Nanobody substitutions against Bacteroidota TsaE

The target is the tRNA threonylcarbamoyladenosine biosynthesis protein TsaE from Bacteroidota, possibly a single domain of it.

Target sequence: MEITIKSLDTIHEAAKEFIKGMGKGKVFAFYGKMGAGKTTFIKALCEVLGVEDVITSPTFSLINEYTDGQGNPIYHFDFYRIKKLEEVYDMGYEDYFYSGCLCLLEWPELIEGILPEDVVKITIEEQADGTRKLVCS

Starting nanobody, numbered sequentially along the chain: QVQLQESGGGLVQAGGSLRLSCKASGISEPALAMTWYRQAPGKERELVALILRTGKTHTVDSVKGRFTISRDNVQNTVYLEMNNLKPEDTAVYYCNALWYGLRPDYWGQGTQVTVSS

Backbone model:
Amino acid sequence: MEITIKSLDTIHEAAKEFIKGMGKGKVFAFYGKMGAGKTTFIKALCEVLGVEDVITSPTFSLINEYTDGQGNPIYHFDFYRIKKLEEVYDMGYEDYFYSGCLCLLEWPELIEGILPEDVVKITIEEQADGTRKLVCS
Amino acid sequence: QVQLQESGGGLVQAGGSLRLSCKASGISEPALAMTWYRQAPGKERELVALILRTGKTHTVDSVKGRFTISRDNVQNTVYLEMNNLKPEDTAVYYCNALWYGLRPDYWGQGTQVTVSS
């Protein structure tokens, strides 16, 4: 799956295309440099799924929980500030990753060893013309 | 079977107005997103406007201020109010609706809008 985000005016359309391509995937790990648009895209994705909560990166709390338009939880993680894997064990990450609920992970490279085998890895890169390219592997 | 039925297209003079409608049948749950696209002859299909179930809307710059998208969740219908129409707006207009599930989106048959100078 490859999706081009042409501008902020089309980011919700890109989120629609992502939803169409999600298949049965539940845990999505978003890779990209700071400022590549990970949080901005996750916000648009949650909005299309019917989330009315305020959507921000949970950099300090590690996790935010949202409710989608069907009443299902969405778990949004940011691992940027972890120093030791014990912090992730202490939060009880397995209760989220194996819940069957949608999990959206920012900065997953710091927890590579505990990602589930069926994780879907997403890379977001800024292009020379200022657009973003989202690639699933 | 979920079906999208578009209506309201036609021939109109430049500066005129049209109201497009798209009704979803075969499903009572409101769509996550309803979207209008258009395609002029020989061109790629392009986004016009999108409305989420939450009521949040997005309209592309080329029609901003002239076109307004709205929806009626009771009738499961999306509208496109098109004002101050220009010949450049001539296209087939397509309705698209997204539900999260086994078939995530659906397309209408399209309705022709022709704007004469």

All structures and binding outcomes here are computational predictions, and none has been measured.

Mutant 1. Computed p.Asn96Phe with p.Tyr100Thr vs. the starting design; strongly negative for binding. In the binder's CDR3, Asn96 hydrogen-bonds to target Lys16 and Tyr100 rests against target Leu49. Phenylalanine cannot make that bond and threonine has less reach, so either may explain why no reliable complex emerges. The starting design remains the running best.

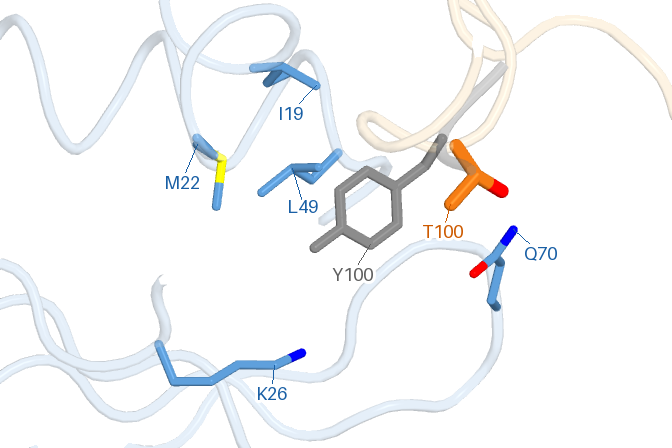
Substitution p.Tyr100Thr overlaid on the earlier pose near target Ile19, Leu49 and Gln70, with the old side chain gray, the new one orange and target residues blue. Throughout, dashed lines are the polar contacts of just the one model drawn; the text counts only contacts that most of the models share.

Mutant 2. As a result of p.Ala33Met, considerable predicted affinity is gained. Alanine at this CDR1 position touches only target Lys16, while methionine also reaches His12 and Val48. Its long, flexible, nonpolar chain probably fills space between these helical residues. Binder Thr35 loses its hydrogen bond to Lys16, but binder Asp105 gains a salt bridge there, despite nearing target Glu17, and binder His58 bonds to target Asp9. This becomes the running best.

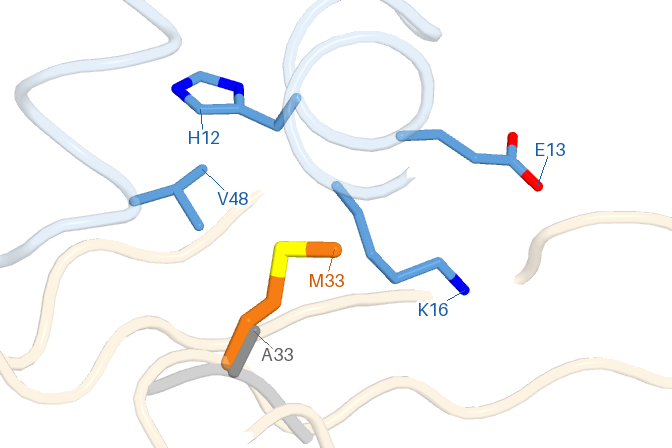
Substitution p.Ala33Met with target His12, Glu13, Lys16 and Val48.

Mutant 3. Modeling suggests that, upon p.Leu98Gln and p.Asp105Gln, the binder loses much of its affinity. In CDR3, Leu98 lies against target Lys16 and Ile19, and Asp105 forms salt bridges with Lys16 and Lys20. The glutamines remove a hydrophobic surface and a negative charge together, and the binder finds no dependable placement. Both are dropped.

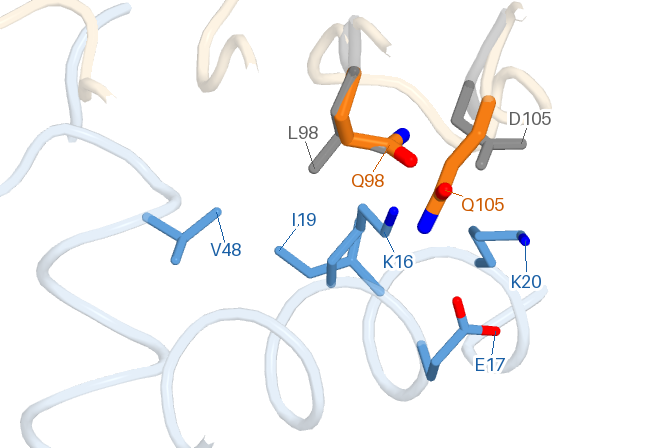
Substitutions p.Leu98Gln and p.Asp105Gln overlaid on the earlier pose near target Lys16, Ile19 and Lys20.

Mutant 4. The model says p.Leu52Phe with p.Asp105Tyr greatly weakens the interface. Leu52, in the binder's CDR2, fits against target Glu47 and Val48, where a rigid ring may be awkward. Tyrosine also gives up the salt bridges of Asp105. With the bound geometry uncertain, the two effects cannot be separated, and the running best stands.

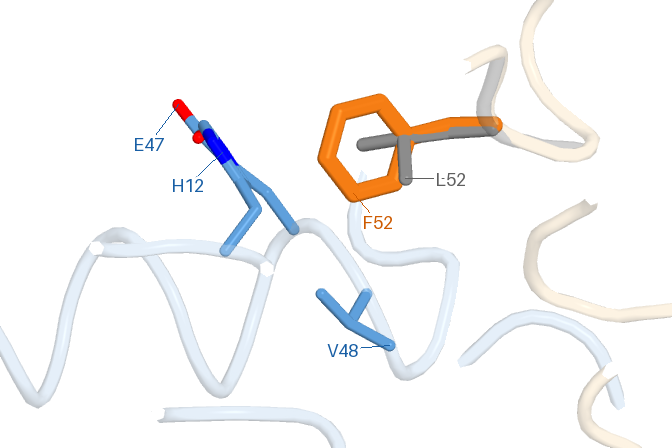
Substitution p.Leu52Phe overlaid on the earlier pose near target His12, Glu47 and Val48.

Mutant 5. Computed p.Leu52Lys with p.Lys56Arg vs. the running best; strongly negative for binding. Binder Lys56, also in CDR2, pairs with target Glu47, and arginine could in principle do the same. Putting a charge where Leu52 meets target Val48 seems the likelier cost, though no trustworthy complex is available to check. Neither is kept.

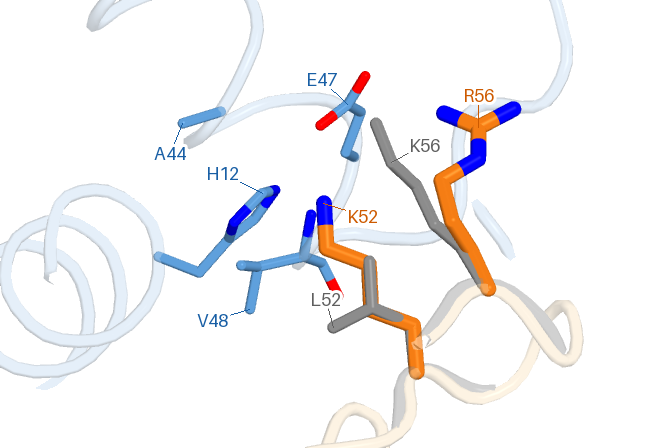
Substitutions p.Leu52Lys and p.Lys56Arg overlaid on the earlier pose near target Glu47 and Val48.

Mutant 6. As a result of p.Leu32Arg, much predicted affinity is lost. This CDR1 leucine only grazes target Val48 and Leu49, yet with arginine the model cannot settle on a binding mode. A long, charged side chain probably suits this nonpolar patch poorly. Leu32 stays.

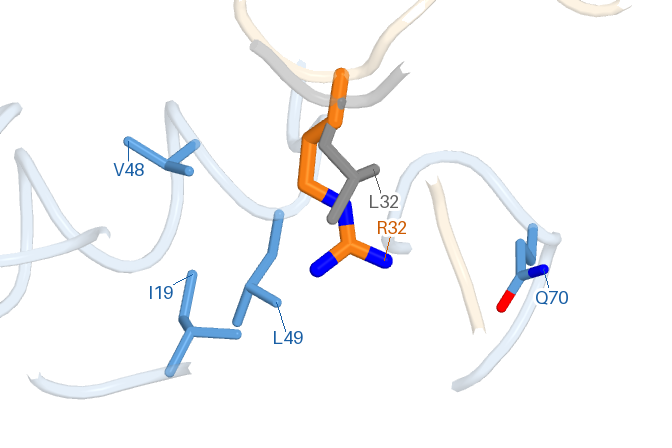
Substitution p.Leu32Arg with target Ile19, Val48, Leu49 and Gln70.

Mutant 7. Modeling suggests that, upon p.Met33Gln and p.Pro104Asp, the binder loses affinity. Gln33 only brushes target His12, Glu13, Lys16 and Val48, giving up the close fit of methionine. In CDR3, Asp104 touches target Lys20 more lightly than proline does and forms no salt bridge, despite the opposite charges. Looser packing at either site could account for the loss, and both are discarded.

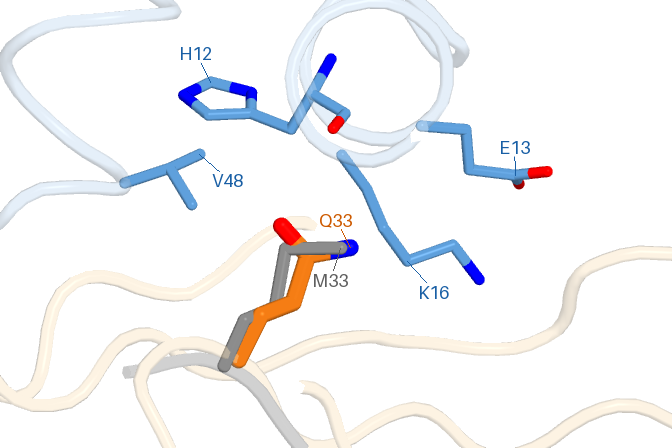
Substitution p.Met33Gln with target His12, Glu13, Lys16 and Val48.

Mutant 8. The model says p.Glu29Leu with p.Met33Phe greatly weakens the interface. In CDR1, leucine forfeits the hydrogen bond from Glu29 to target Gln70, while Phe33 keeps target Lys16 and Val48 but misses His12. The binder shifts, gaining contacts at target Gly50 and Gly69 but losing the Lys56 salt bridge to target Glu47 and the Leu52 contact with target Val48. The ring may fit less well than methionine, although it is not tested alone. The running best is unchanged.

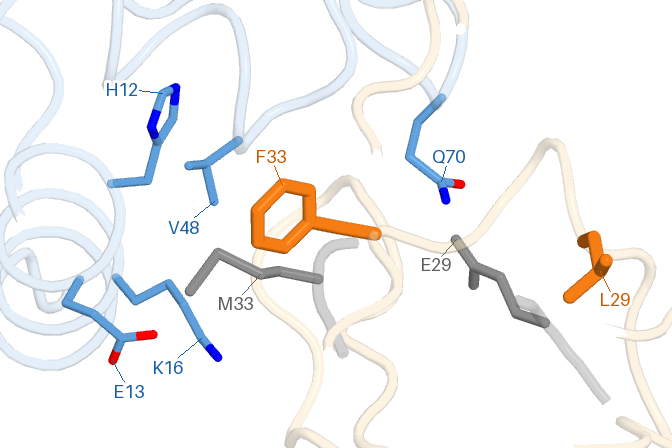
Substitutions p.Glu29Leu and p.Met33Phe with target His12, Lys16, Val48 and Gln70.

Mutant 9. Computed p.Leu32Ser with p.Arg53Tyr vs. the running best; negative for binding. Ser32 retains a faint contact with target Val48 but none with Leu49. In CDR2, Arg53 skims target Gly69 and Gln70, whereas tyrosine skims Gly50 and Glu52. Binder Lys56 also ends up near the like-charged target Lys43. Reduced nonpolar cover at position 32 is a plausible cause, and the pair is set aside.

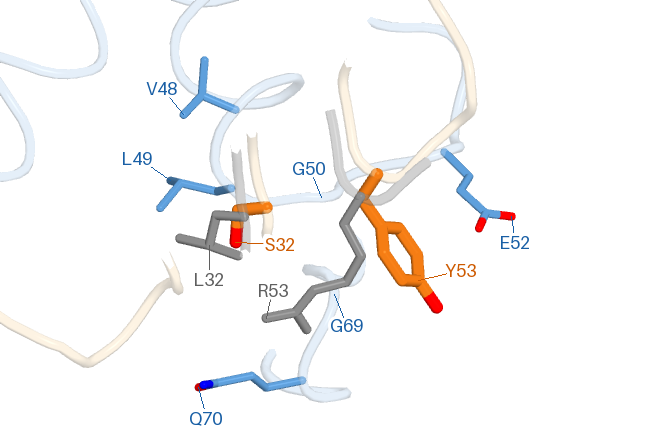
Substitutions p.Leu32Ser and p.Arg53Tyr with target Val48, Leu49, Gly50, Glu52, Gly69 and Gln70.

Mutant 10. As a result of p.Leu50His and p.Asp105Ser, much predicted affinity is lost. His50, in the binder's CDR2, keeps leucine's contact with target His12 and adds a hydrogen bond to Glu13. Ser105 still touches target Lys20, but both salt bridges disappear, as does the bond from binder His58 to target Asp9. The new hydrogen bond apparently cannot compensate. Neither substitution carries forward.

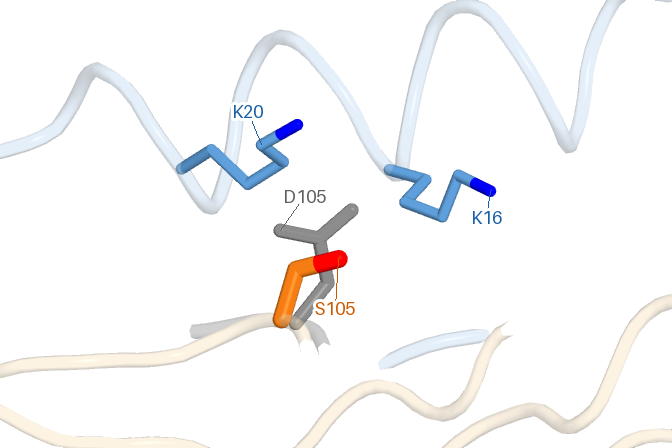
Substitution p.Asp105Ser with target Lys16 and Lys20.

Mutant 11. Modeling suggests that, upon p.Leu52Ala and p.Asp105Lys, the binder loses much of its affinity. Alanine is probably too short to cover target Glu47 and Val48, and Lys105 would face target Lys16 and Lys20 with a repelling charge. No credible docking results, and the running best holds.

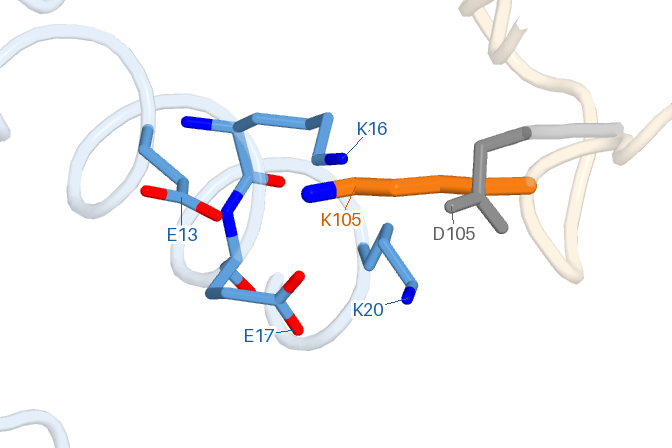
Substitution p.Asp105Lys overlaid on the earlier pose near target Lys16, Glu17 and Lys20.

Mutant 12. The model says p.Leu52Phe with p.Asp105Val greatly weakens the interface. As in mutant 4, the binder has no well-defined position. Valine cannot form salt bridges with target Lys16 and Lys20, and since both mutants remove Asp105, neither shows what Phe52 does alone beside target Val48. Both are dropped.

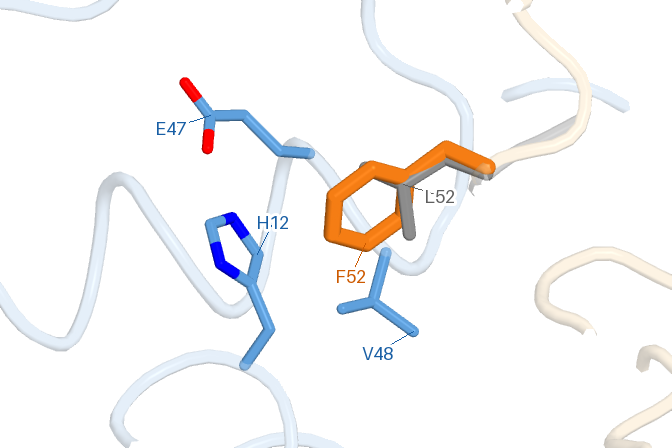
Substitution p.Leu52Phe overlaid on the earlier pose near target His12, Glu47 and Val48.

Mutant 13. Computed p.Leu98Glu vs. the running best; strongly negative for binding. Glutamate might seem a good partner for the target's nearby lysines, but no convincing complex forms. Leucine's role against target Ile19 and Lys16 is probably hydrophobic, using the carbon stem of the lysine, which would also fit mutant 3. Leu98 stays.

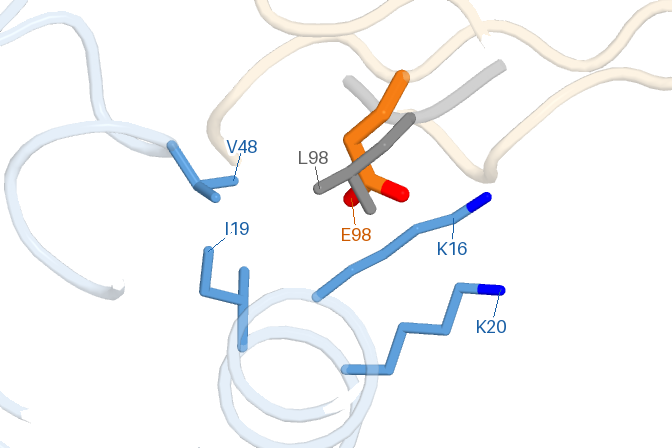
Substitution p.Leu98Glu with target Lys16, Ile19, Lys20 and Val48.

Mutant 14. As a result of p.Arg53Tyr and p.Pro104Arg, predicted affinity is gained. Tyr53 settles against target Gly69, which arginine only skims, while Arg104 has less contact with target Lys20 than proline. Elsewhere, binder Leu32, Leu52 and Tyr100 gain packing with target Val48, His12 and Ile19, respectively. Binder Asp61 moves away from the like-charged target Asp9, though binder Tyr37 loses its bond to Lys16. Better overall seating may explain the gain, but neither substitution can be credited alone. This becomes the running best.

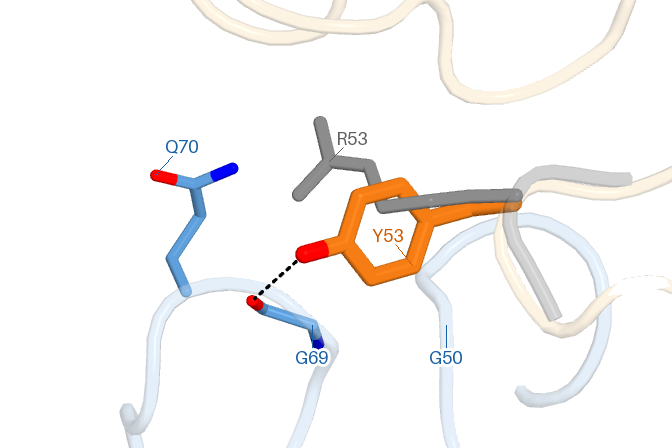
Substitution p.Arg53Tyr with target Gly50, Gly69 and Gln70.

Mutant 15. Modeling suggests that, upon p.Met33Gln, the binder loses much of its affinity, and its placement becomes unreliable. Glutamine is close to methionine in length, so reach alone seems insufficient among target His12, Lys16 and Val48. Together with mutant 7, this points to a need for nonpolar character. Met33 stays.

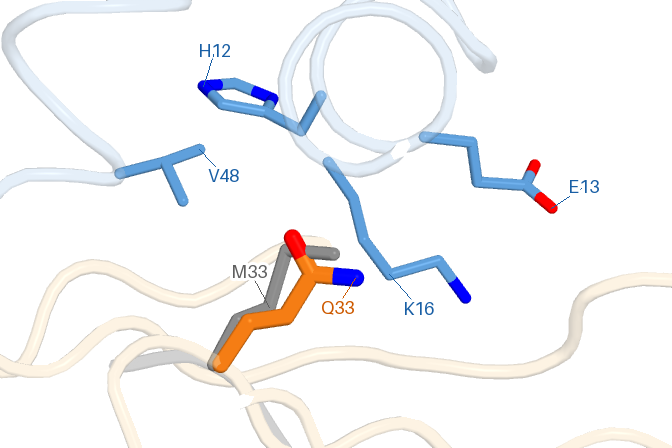
Substitution p.Met33Gln overlaid on the earlier pose near target His12, Glu13, Lys16 and Val48.

Mutant 16. The model says p.Leu52Trp with p.Lys56His greatly weakens the interface. Trp52 keeps leucine's contacts with target His12, Glu47 and Val48 and adds a hydrogen bond to the Glu47 backbone. His56, however, has no lasting contact, so the Glu47 salt bridge is gone. Binder Met33 also loses target His12. The missing charge pair, the bulkier ring or both may be responsible, and neither is kept.

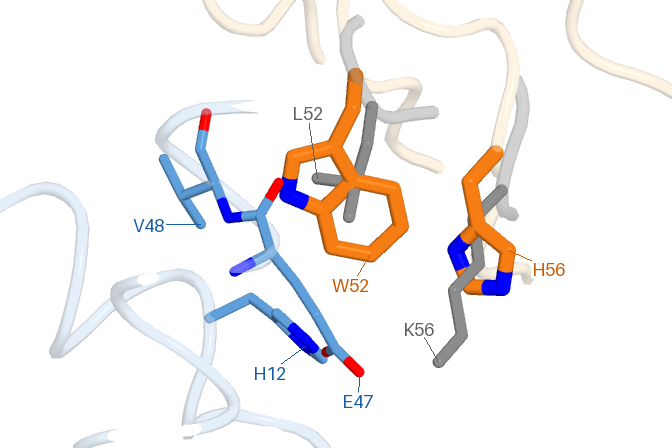
Substitutions p.Leu52Trp and p.Lys56His with target His12, Glu47 and Val48.

Mutant 17. Computed p.Thr54Phe with p.Asp105Gln vs. the running best; strongly negative for binding. In CDR2, Phe54 meets the same target loop residues as threonine, Gly50 and Glu52. Gln105 hydrogen-bonds to target Lys16 and touches Lys20 but forms no salt bridges, and binder Asp61 again nears target Asp9. The lost charge is the likelier cause, consistent with every other replacement of Asp105. The running best stands.

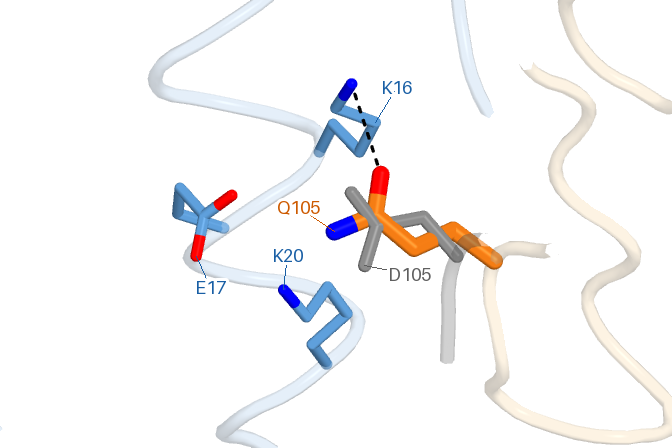
Substitution p.Asp105Gln with target Lys16, Glu17 and Lys20.

Mutant 18. As a result of p.Tyr53Leu and p.Gly101Ser, predicted affinity is gained. Leu53 touches target Gly69 more lightly than tyrosine, CDR3 position 101 has no stable target contact before or after, and binder Leu52 loses target His12. The contacts do not explain the gain. Both substitutions are kept.

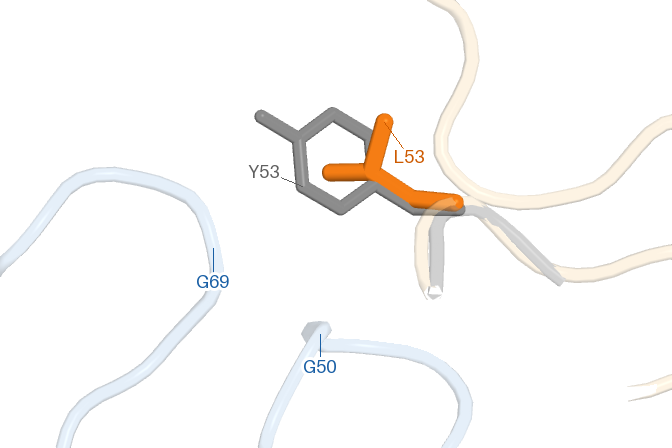
Substitution p.Tyr53Leu with target Gly50 and Gly69.

Mutant 18 is the overall best, carrying p.Ala33Met, p.Arg53Leu, p.Gly101Ser and p.Pro104Arg. It is predicted to bind far better than the starting nanobody, with a confidently modeled interface.

Final sequence: QVQLQESGGGLVQAGGSLRLSCKASGISEPALMMTWYRQAPGKERELVALILLTGKTHTVDSVKGRFTISRDNVQNTVYLEMNNLKPEDTAVYYCNALWYSLRRDYWGQGTQVTVSS

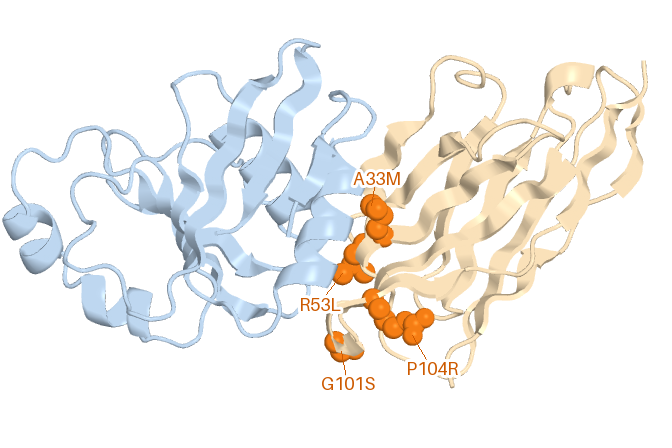
The final complex, with the target pale blue, the binder pale orange and side chains that differ from the start as orange spheres.

For this target, the predictions favor nonpolar packing on the helices, flanked by complementary charges. The best-supported choices are a flexible hydrophobic methionine at binder position 33, against target His12, Lys16 and Val48, and leucines at 32, against Val48 and Leu49, and at 98, against Lys16 and Lys20. They also favor keeping binder Leu52 against target Glu47 and Val48, acidic Asp105 between target Lys16 and Lys20, and basic Lys56 beside target Glu47, although these are only ever changed in pairs.

Further modeled support comes from binder Asn96 and framework Tyr37, hydrogen-bonding to target Lys16 and Glu13, and from Tyr100 against target Leu49. Peripheral binder positions 53, 101 and 104 appear more tolerant. The predictions argue against polar or charged side chains at 32, 33 and 98, even when a nearby target charge looks inviting, and against trading the salt bridges for neutral hydrogen bonds or extra bulk.